# Mutating a minibinder against an OsmC family protein

The starting design is a 66-residue minibinder with three helices, set against an OsmC family protein from an Acidimicrobiia bacterium. All structures and binding effects described here are computational predictions, and none is a laboratory measurement.

Target sequence: MRVNLDKLRTNVEVTTSLLARDETAGHVRPKVVTHLVEDVHARSDFVQYDKEFSFACDESEGRAGKGEHPSPLRYFLSGLAFCQQVWYAKGAALAGCEIEDLRIEVRTYMDMRGEHLIDDIPQHPQWIAIEAWVESPSHSAKVLDMVDEANARCPVYGLVEKAVPIHERIHHNGVVARDTIPEGLEP

Starting binder sequence: SERERRERQIQSVIDLVNEVLERYRKGGPNALRYFLDDLGPYDEEDAPKFLENLFDAAAEVIARYQ

In silico complex, binder last:
Amino acid sequence: MRVNLDKLRTNVEVTTSLLARDETAGHVRPKVVTHLVEDVHARSDFVQYDKEFSFACDESEGRAGKGEHPSPLRYFLSGLAFCQQVWYAKGAALAGCEIEDLRIEVRTYMDMRGEHLIDDIPQHPQWIAIEAWVESPSHSAKVLDMVDEANARCPVYGLVEKAVPIHERIHHNGVVARDTIPEGLEP
Amino acid sequence: SERERRERQIQSVIDLVNEVLERYRKGGPNALRYFLDDLGPYDEEDAPKFLENLFDAAAEVIARYQ
């Protein structure tokens, strides 16, 4: 199996006990620093796990960039998708749900006029849709328990949920198991 | 079986403890800073307390599966 449920459950349970025994052990202050390269091209170089990582952002030429790196919104959406990926795996361990494959898609809508202060149009994404395709020999009830465990724990989900609606569509082995995406939300 | 699942879970906790001890043996206190998720930075002098808490947590979880 691509997900080691015993290892992930151990990690969650031991970490929970550790944090309960020392109220300050869980106080974390992640930091990212970005630096201007040129125009709207910027980069971040940082250390995590005692290892070096880097990202860069840009924009299309029509938006004053060179189109050579992803734009900032793609990094934000990816952060949510990755956080969901991590917590679906841990939620699977907690629910006893075996995972053979997991694909997650995050979609949004925004009106770019908001960024340009046209009328009172919001400058931010106005909703989030999370669509997941879960391949699992487990029952659908366990798949949904997995999702519920993940959403209760995922920090990025929790942050976004306070700002805009989050809608979901969960596929289990090609069959929709949960769908809260409003009719007509998307064209 | 249920017994086999419990035994695997207990072994998984033991494997975690053994990995932590091996990291400590090889790299000293600093090797533990990033072991359990990205728990925030802590000084080398915090390693003994971290280990004590880890052993207690492991024992608690093992007891759950006994």

Binder helices 1 and 3 lie along a target helix, with helix 1 near target Asp6, Thr10 and Val14, and helix 3 spanning target Glu13 to Arg21. Binder helix 2 and the loop after it reach target Leu18 and Leu19 and a separate patch at Gln48, Tyr49 and Asp50. Every mutation is in the binder, and each variant is built on the best design so far and compared with it.

## Helices 1 and 3 and the binder loop

According to the prediction, S12A makes the binder worse at holding the target. Binder Ser12, in helix 1, rests against target Asp6 and hydrogen-bonds to its backbone and to Thr10. Alanine is similar in size but has no hydroxyl, and the variant cannot be placed reliably on the target. The missing hydrogen bonds are a plausible cause.

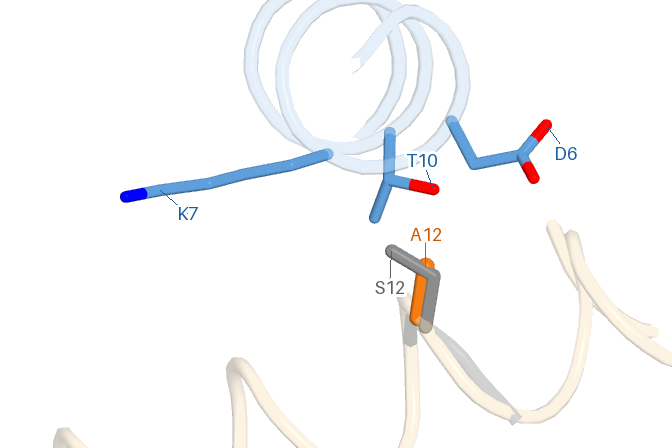
S12A near target Asp6, Lys7 and Thr10, with the old side chain in gray, the new one in orange and target residues in blue. These views use one predicted model apiece and draw its polar contacts as dashes; the text counts only contacts that most of the models share.

The D56L/A57L variant is predicted to bind much less avidly than the starting design. In helix 3, binder Asp56 lies against target Arg21, while Ala57 fits against Ser17 and Leu18. The two leucines remove a negative charge beside the arginine and add bulk where a methyl group sat. The binding position becomes uncertain, and either change could be responsible.

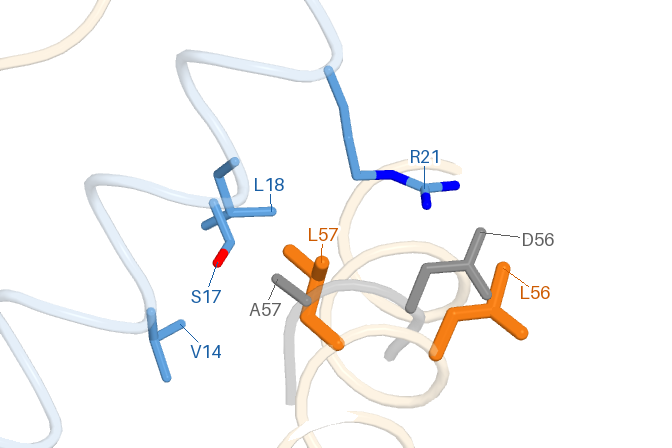
D56L/A57L with target Val14, Ser17, Leu18 and Arg21.

For G40W versus the starting design, predicted binding is about the same. Binder Gly40, in the loop, only grazes target Val28, and tryptophan finds no lasting contact. The salt bridge from binder Arg64 to target Glu13 disappears with no evident net cost. A large side chain seems to offer little when it has nothing to lie against, and the mutation is not kept.

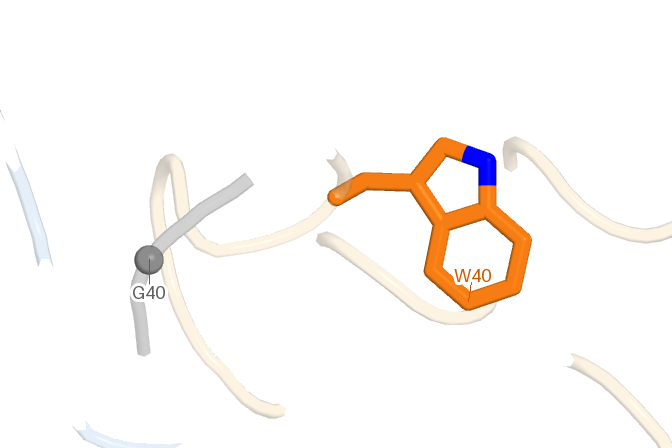
G40W, with the old binder overlaid on the new pose and no target residue near enough to draw.

S12G is predicted to loosen the binder's hold. Glycine removes the side chain that hydrogen-bonds to target Asp6 and Thr10, and no dependable arrangement of the complex emerges. Glycine can also destabilize a helix, but alanine favors helices and fares worse than serine too, so the lost hydroxyl is the simpler explanation for both.

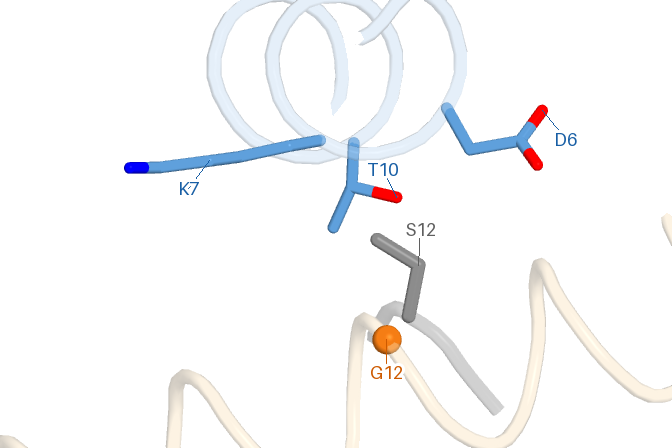
S12G with target Asp6, Lys7 and Thr10.

The L16S/E60Q variant is expected to bind less avidly than the starting design. Binder Leu16, in helix 1, covers target Thr10 and Val14, and Glu60, in helix 3, forms a hydrogen bond with Ser17 and a salt bridge with Arg21. Serine gives up nonpolar surface, and glutamine can hydrogen-bond but lacks the charge. With the docking left uncertain, the two costs cannot be separated.

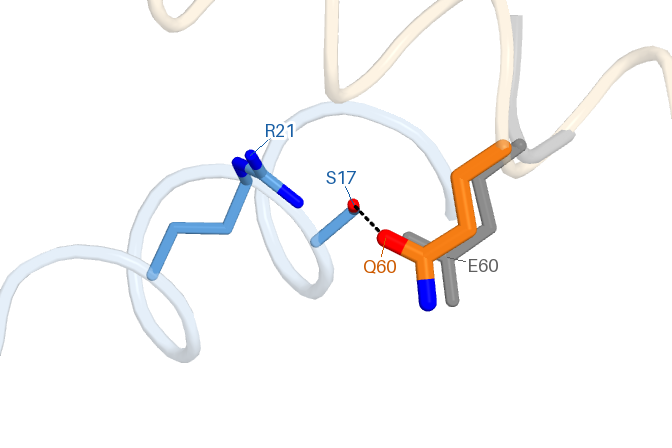
E60Q, from L16S/E60Q, with target Ser17 and Arg21.

## The flanks of the site and helix 3

For Q9L/Y34H versus the starting design, the variant is predicted to bind tighter. In helix 1, binder Gln9 hydrogen-bonds to the target Asp6 backbone and Thr10 and touches Arg9, whereas Leu9 simply packs against Asp6 and Thr10. In helix 2, His34 keeps tyrosine's contacts with target Tyr49 and Asp50 and adds a hydrogen bond to Asp50.

Nearby, binder Ser12 settles against target Thr10 and Val13 against Val14. There are apparent costs: binder Leu16 leaves target Thr10, Leu54 leaves Leu18, Arg64 loses its salt bridge, and Arg5 approaches the like-charged target Arg9. Better helix 1 packing, the new hydrogen bond or both may outweigh these. The pair is carried forward.

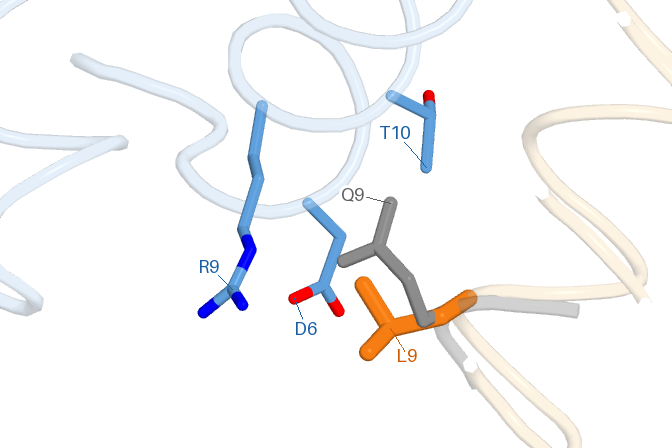
Q9L, from Q9L/Y34H, with target Asp6, Arg9 and Thr10.

According to the prediction, G40Q/V61Y makes the binder much worse at holding the target. Binder Gly40 now just brushes target His27, while Val61, in helix 3, sits against Glu13 and Val14. The variant has no convincing bound position. Because position 40 tolerated tryptophan, a tyrosine too large for valine's space is the likelier cause, though it is not tested alone.

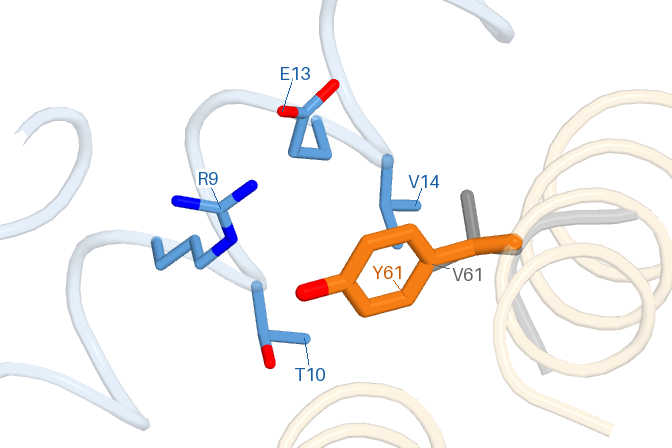
V61Y, from G40Q/V61Y, with target Arg9, Thr10, Glu13 and Val14.

The E52K variant is predicted to bind more avidly than the best design so far. Neither glutamate nor lysine at this helix 3 position makes a persistent target contact, but binder Lys49 gains a salt bridge with target Asp22. The effect may be indirect: reversing the charge about one turn away could release Lys49 from an attraction within its own helix. E52K is kept.

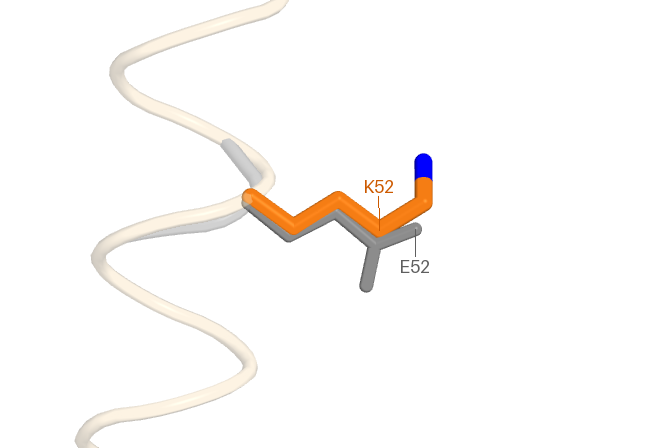
E52K, with no target residue near enough to draw.

For E60L/Y65W versus the best design so far, predicted binding is much weaker. Leucine can make neither of binder Glu60's polar links to target Ser17 and Arg21. Binder Tyr65, at the end of helix 3, lies against target Thr10 and Glu13 and hydrogen-bonds to Glu13, and tryptophan is larger and lacks its hydroxyl. The complex is too uncertain to show which change matters more.

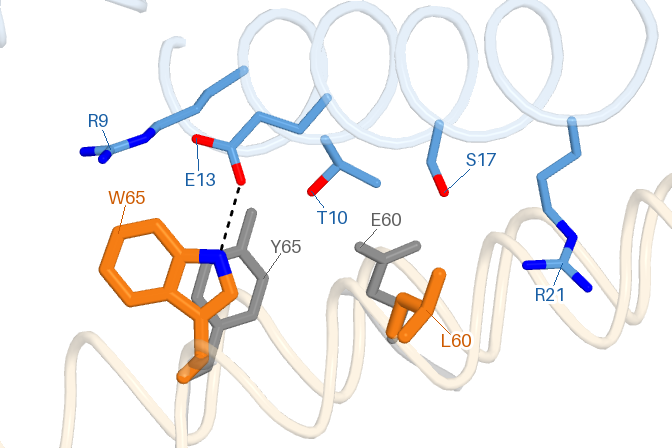
E60L/Y65W with target Arg9, Thr10, Glu13, Ser17 and Arg21.

E60D/Y65N is predicted to weaken the binder's hold greatly. Binder Asp60 retains the links to target Ser17 and Arg21, but Asn65 loses tyrosine's contacts and only skims target Arg9. Helix 1 contacts shift, and binder Asp37 loses a hydrogen bond to target Gln48. This points toward the loss of tyrosine, although the shorter acid at position 60 may contribute.

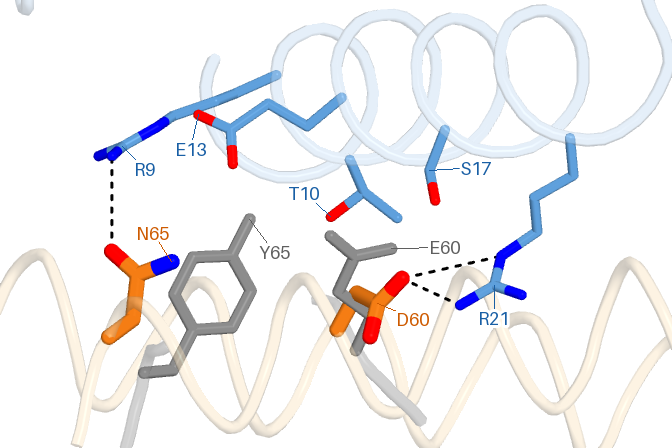
E60D/Y65N with target Arg9, Thr10, Glu13, Ser17 and Arg21.

## The loop and helix 2

The L39E/G40E variant is expected to bind more avidly than the best design so far. Binder Leu39 at this stage lightly touches target Ala25, His27 and Val28, and Gly40 shares a backbone hydrogen bond with His27. Afterward, Glu39 is only loosely near target Arg29, Pro30 and Lys31, and Glu40 has no stable partner.

The new contacts appear in helix 2: binder Arg33 forms a salt bridge with target Asp50, Phe35 packs against Leu18, and Leu36 against Leu19. The altered loop may let this helix seat better, and the acids may suit the nearby positive charges. Both mutations are retained.

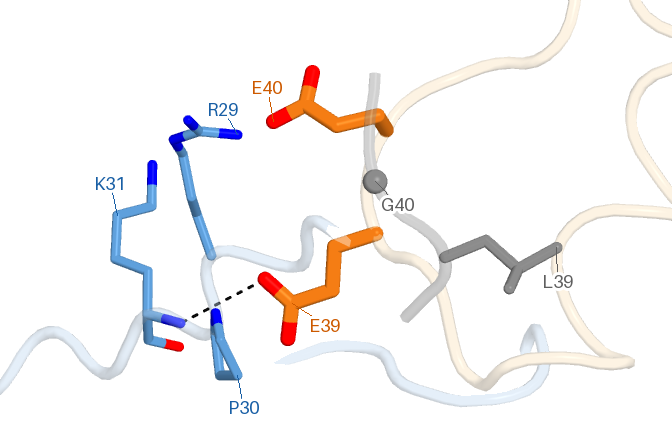
L39E/G40E with target Arg29, Pro30 and Lys31, the old binder overlaid on the new pose.

For H34K versus the best design so far, the variant is predicted to bind more weakly. Binder His34 packs against target Tyr49 and hydrogen-bonds to Asp50. Lysine lies against Asp50 and forms a salt bridge with it but leaves Tyr49, while the hydrogen bond to target Gln48 passes from binder Asp37 to Asp38. An added charge pair apparently does not replace a ring against Tyr49, perhaps because binder Arg33 already pairs with Asp50.

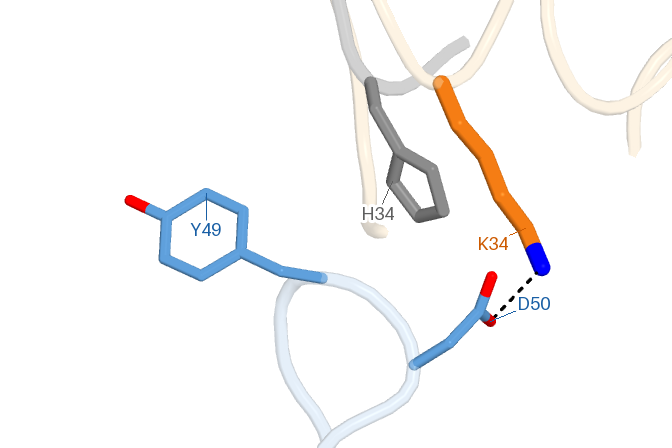
H34K with target Tyr49 and Asp50.

## Around target Leu18 and Leu19

According to the prediction, N53L makes the binder better at holding the target. In helix 3, binder Asn53 makes only glancing contact with target Leu18, Arg21 and Asp22. Leucine packs against all of them, and binder Leu54 returns to Leu18. Covering this leucine and the carbon portions of its charged neighbors seems to outweigh the loss of the salt bridge from binder Lys49 to target Asp22. N53L is carried forward.

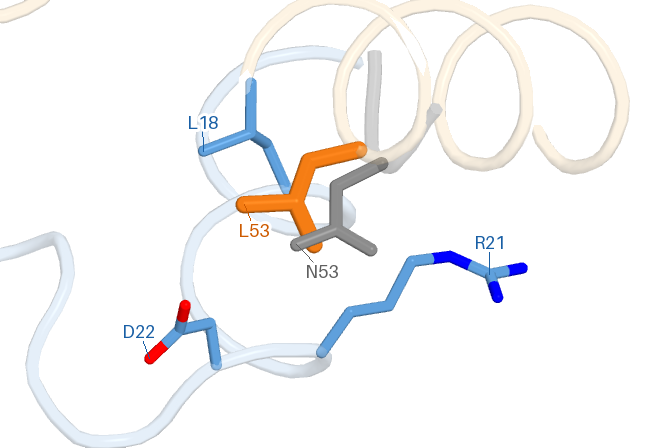
N53L with target Leu18, Arg21 and Asp22.

The L53W variant is expected to bind far less avidly than the best design so far. Tryptophan still touches target Leu18 and Asp22, but trades Arg21 for Ala25. Binder Phe50 and Leu54 come off target Leu18, and Leu36 comes off Ala25. The large ring probably displaces its neighbors, suggesting that position 53 needs a nonpolar side chain of moderate size.

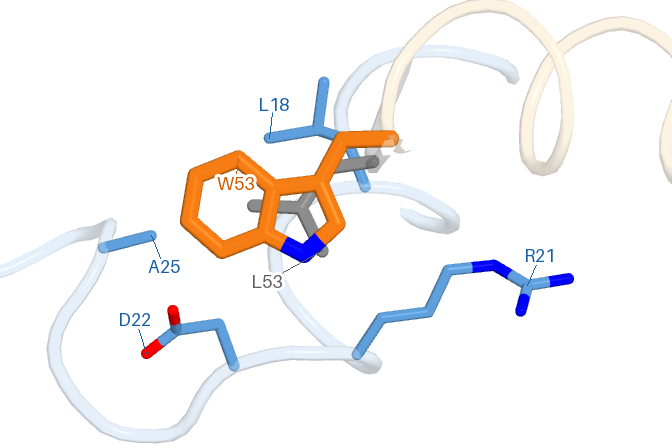
L53W with target Leu18, Arg21, Asp22 and Ala25.

For F50Y versus the best design so far, predicted binding is weaker. Binder Phe50, in helix 3, packs against target Leu18, which tyrosine scarcely reaches. Binder Leu36 also loses target Leu19 and Ala25, although Glu39 gains contact with Pro30 and a hydrogen bond to the Lys31 backbone. The added hydroxyl appears to fit poorly in this nonpolar cluster.

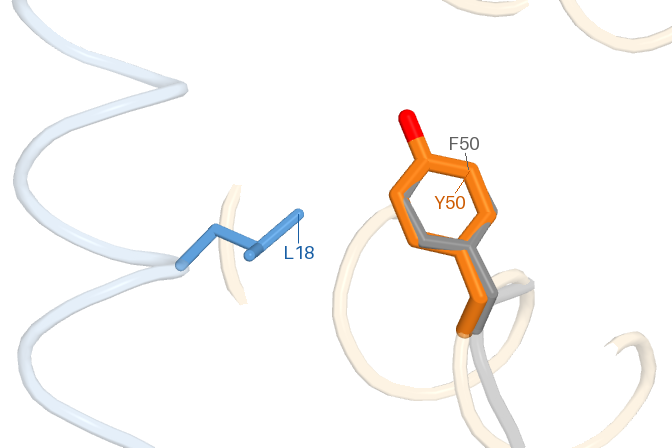
F50Y with target Leu18.

L36M/E60Y is predicted to make the binder's hold much weaker. Binder Leu36, in helix 2, packs against target Leu19 and Ala25, while the more flexible methionine only brushes these and Val28. Tyr60 stays near target Ser17 and Arg21 without glutamate's hydrogen bond or salt bridge. Binder His34 gains packing against target Asp50, but two separate patches have loosened, and either could account for the decline.

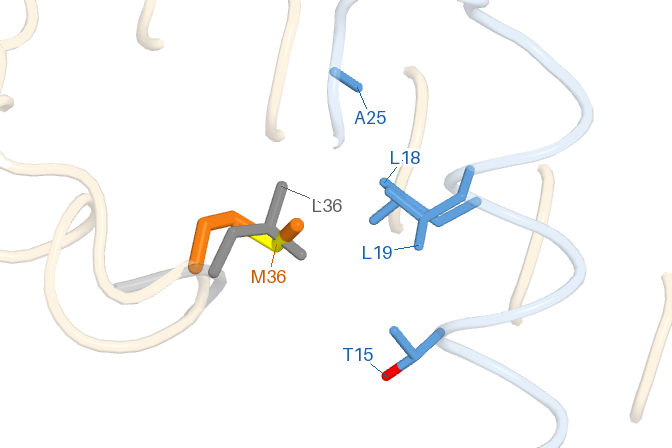
L36M, from L36M/E60Y, with target Thr15, Leu18, Leu19 and Ala25.

The L36A/E39H variant is expected to bind far less avidly than the best design so far. Binder Ala36 loses leucine's contacts with target Leu19 and Ala25 and just grazes Val28. His39 rests against target Lys31, replacing glutamate's faint contact with Arg29, and binder Ser12 loses its hydrogen bond to the target Asp6 backbone. A gap left by leucine is a reasonable explanation, but removing the loop's charge may also matter.

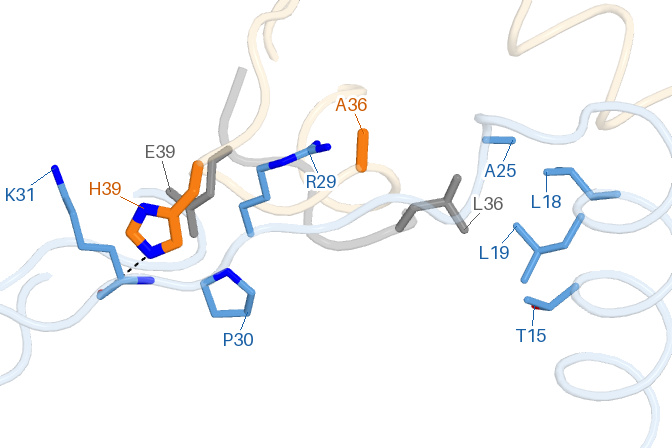
L36A/E39H with target Thr15, Leu18, Leu19, Ala25, Arg29, Pro30 and Lys31.

## The whole interface

The best design overall carries Q9L/Y34H/L39E/G40E/E52K/N53L. It is predicted to bind far better than the starting design, and its interface is modelled with confidence.

Final binder sequence: SERERRERLIQSVIDLVNEVLERYRKGGPNALRHFLDDEEPYDEEDAPKFLKLLFDAAAEVIARYQ

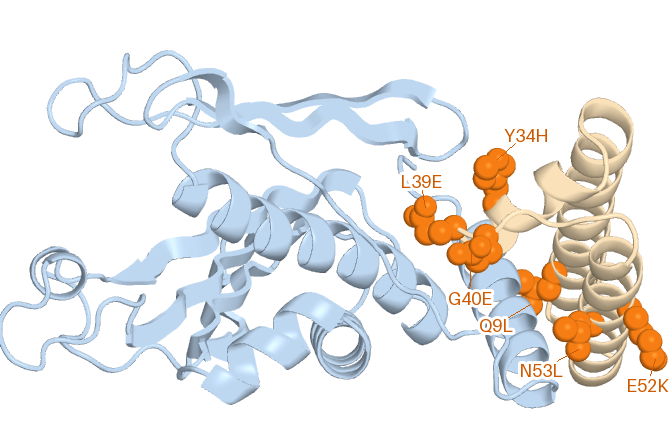
The final complex, with the target in pale blue, the binder in pale orange and side chains that differ from the start as orange spheres.

The predictions favor closely fitted nonpolar side chains along the target helix. Binder Phe35, Phe50, Leu53, Leu54 and Ala57 gather around target Leu18, Leu36 covers Leu19 and Ala25, and Leu9, Val13, Leu16 and Val61 line the stretch from Asp6 to Val14. Single mutations support leucine at 53 and phenylalanine at 50. Paired mutations suggest, less firmly, keeping leucine at 36 and small side chains at 57 and 61.

Around this packing, the predictions favor specific polar partners: a serine hydroxyl at binder position 12 for target Asp6 and Thr10, glutamate at 60 for Ser17 and Arg21, and tyrosine at 65 for Glu13. The evidence for the last two comes from paired mutations. At target Tyr49 and Asp50, histidine at binder position 34 is preferred to lysine, with Arg33 supplying the salt bridge. Lysine at 52 and the glutamate pair at 39 and 40 seem to help indirectly.

The changes to avoid, on these predictions, are removing the Ser12 hydroxyl, adding a hydroxyl or excess bulk beside target Leu18, and trading well-fitted packing for an extra polar contact.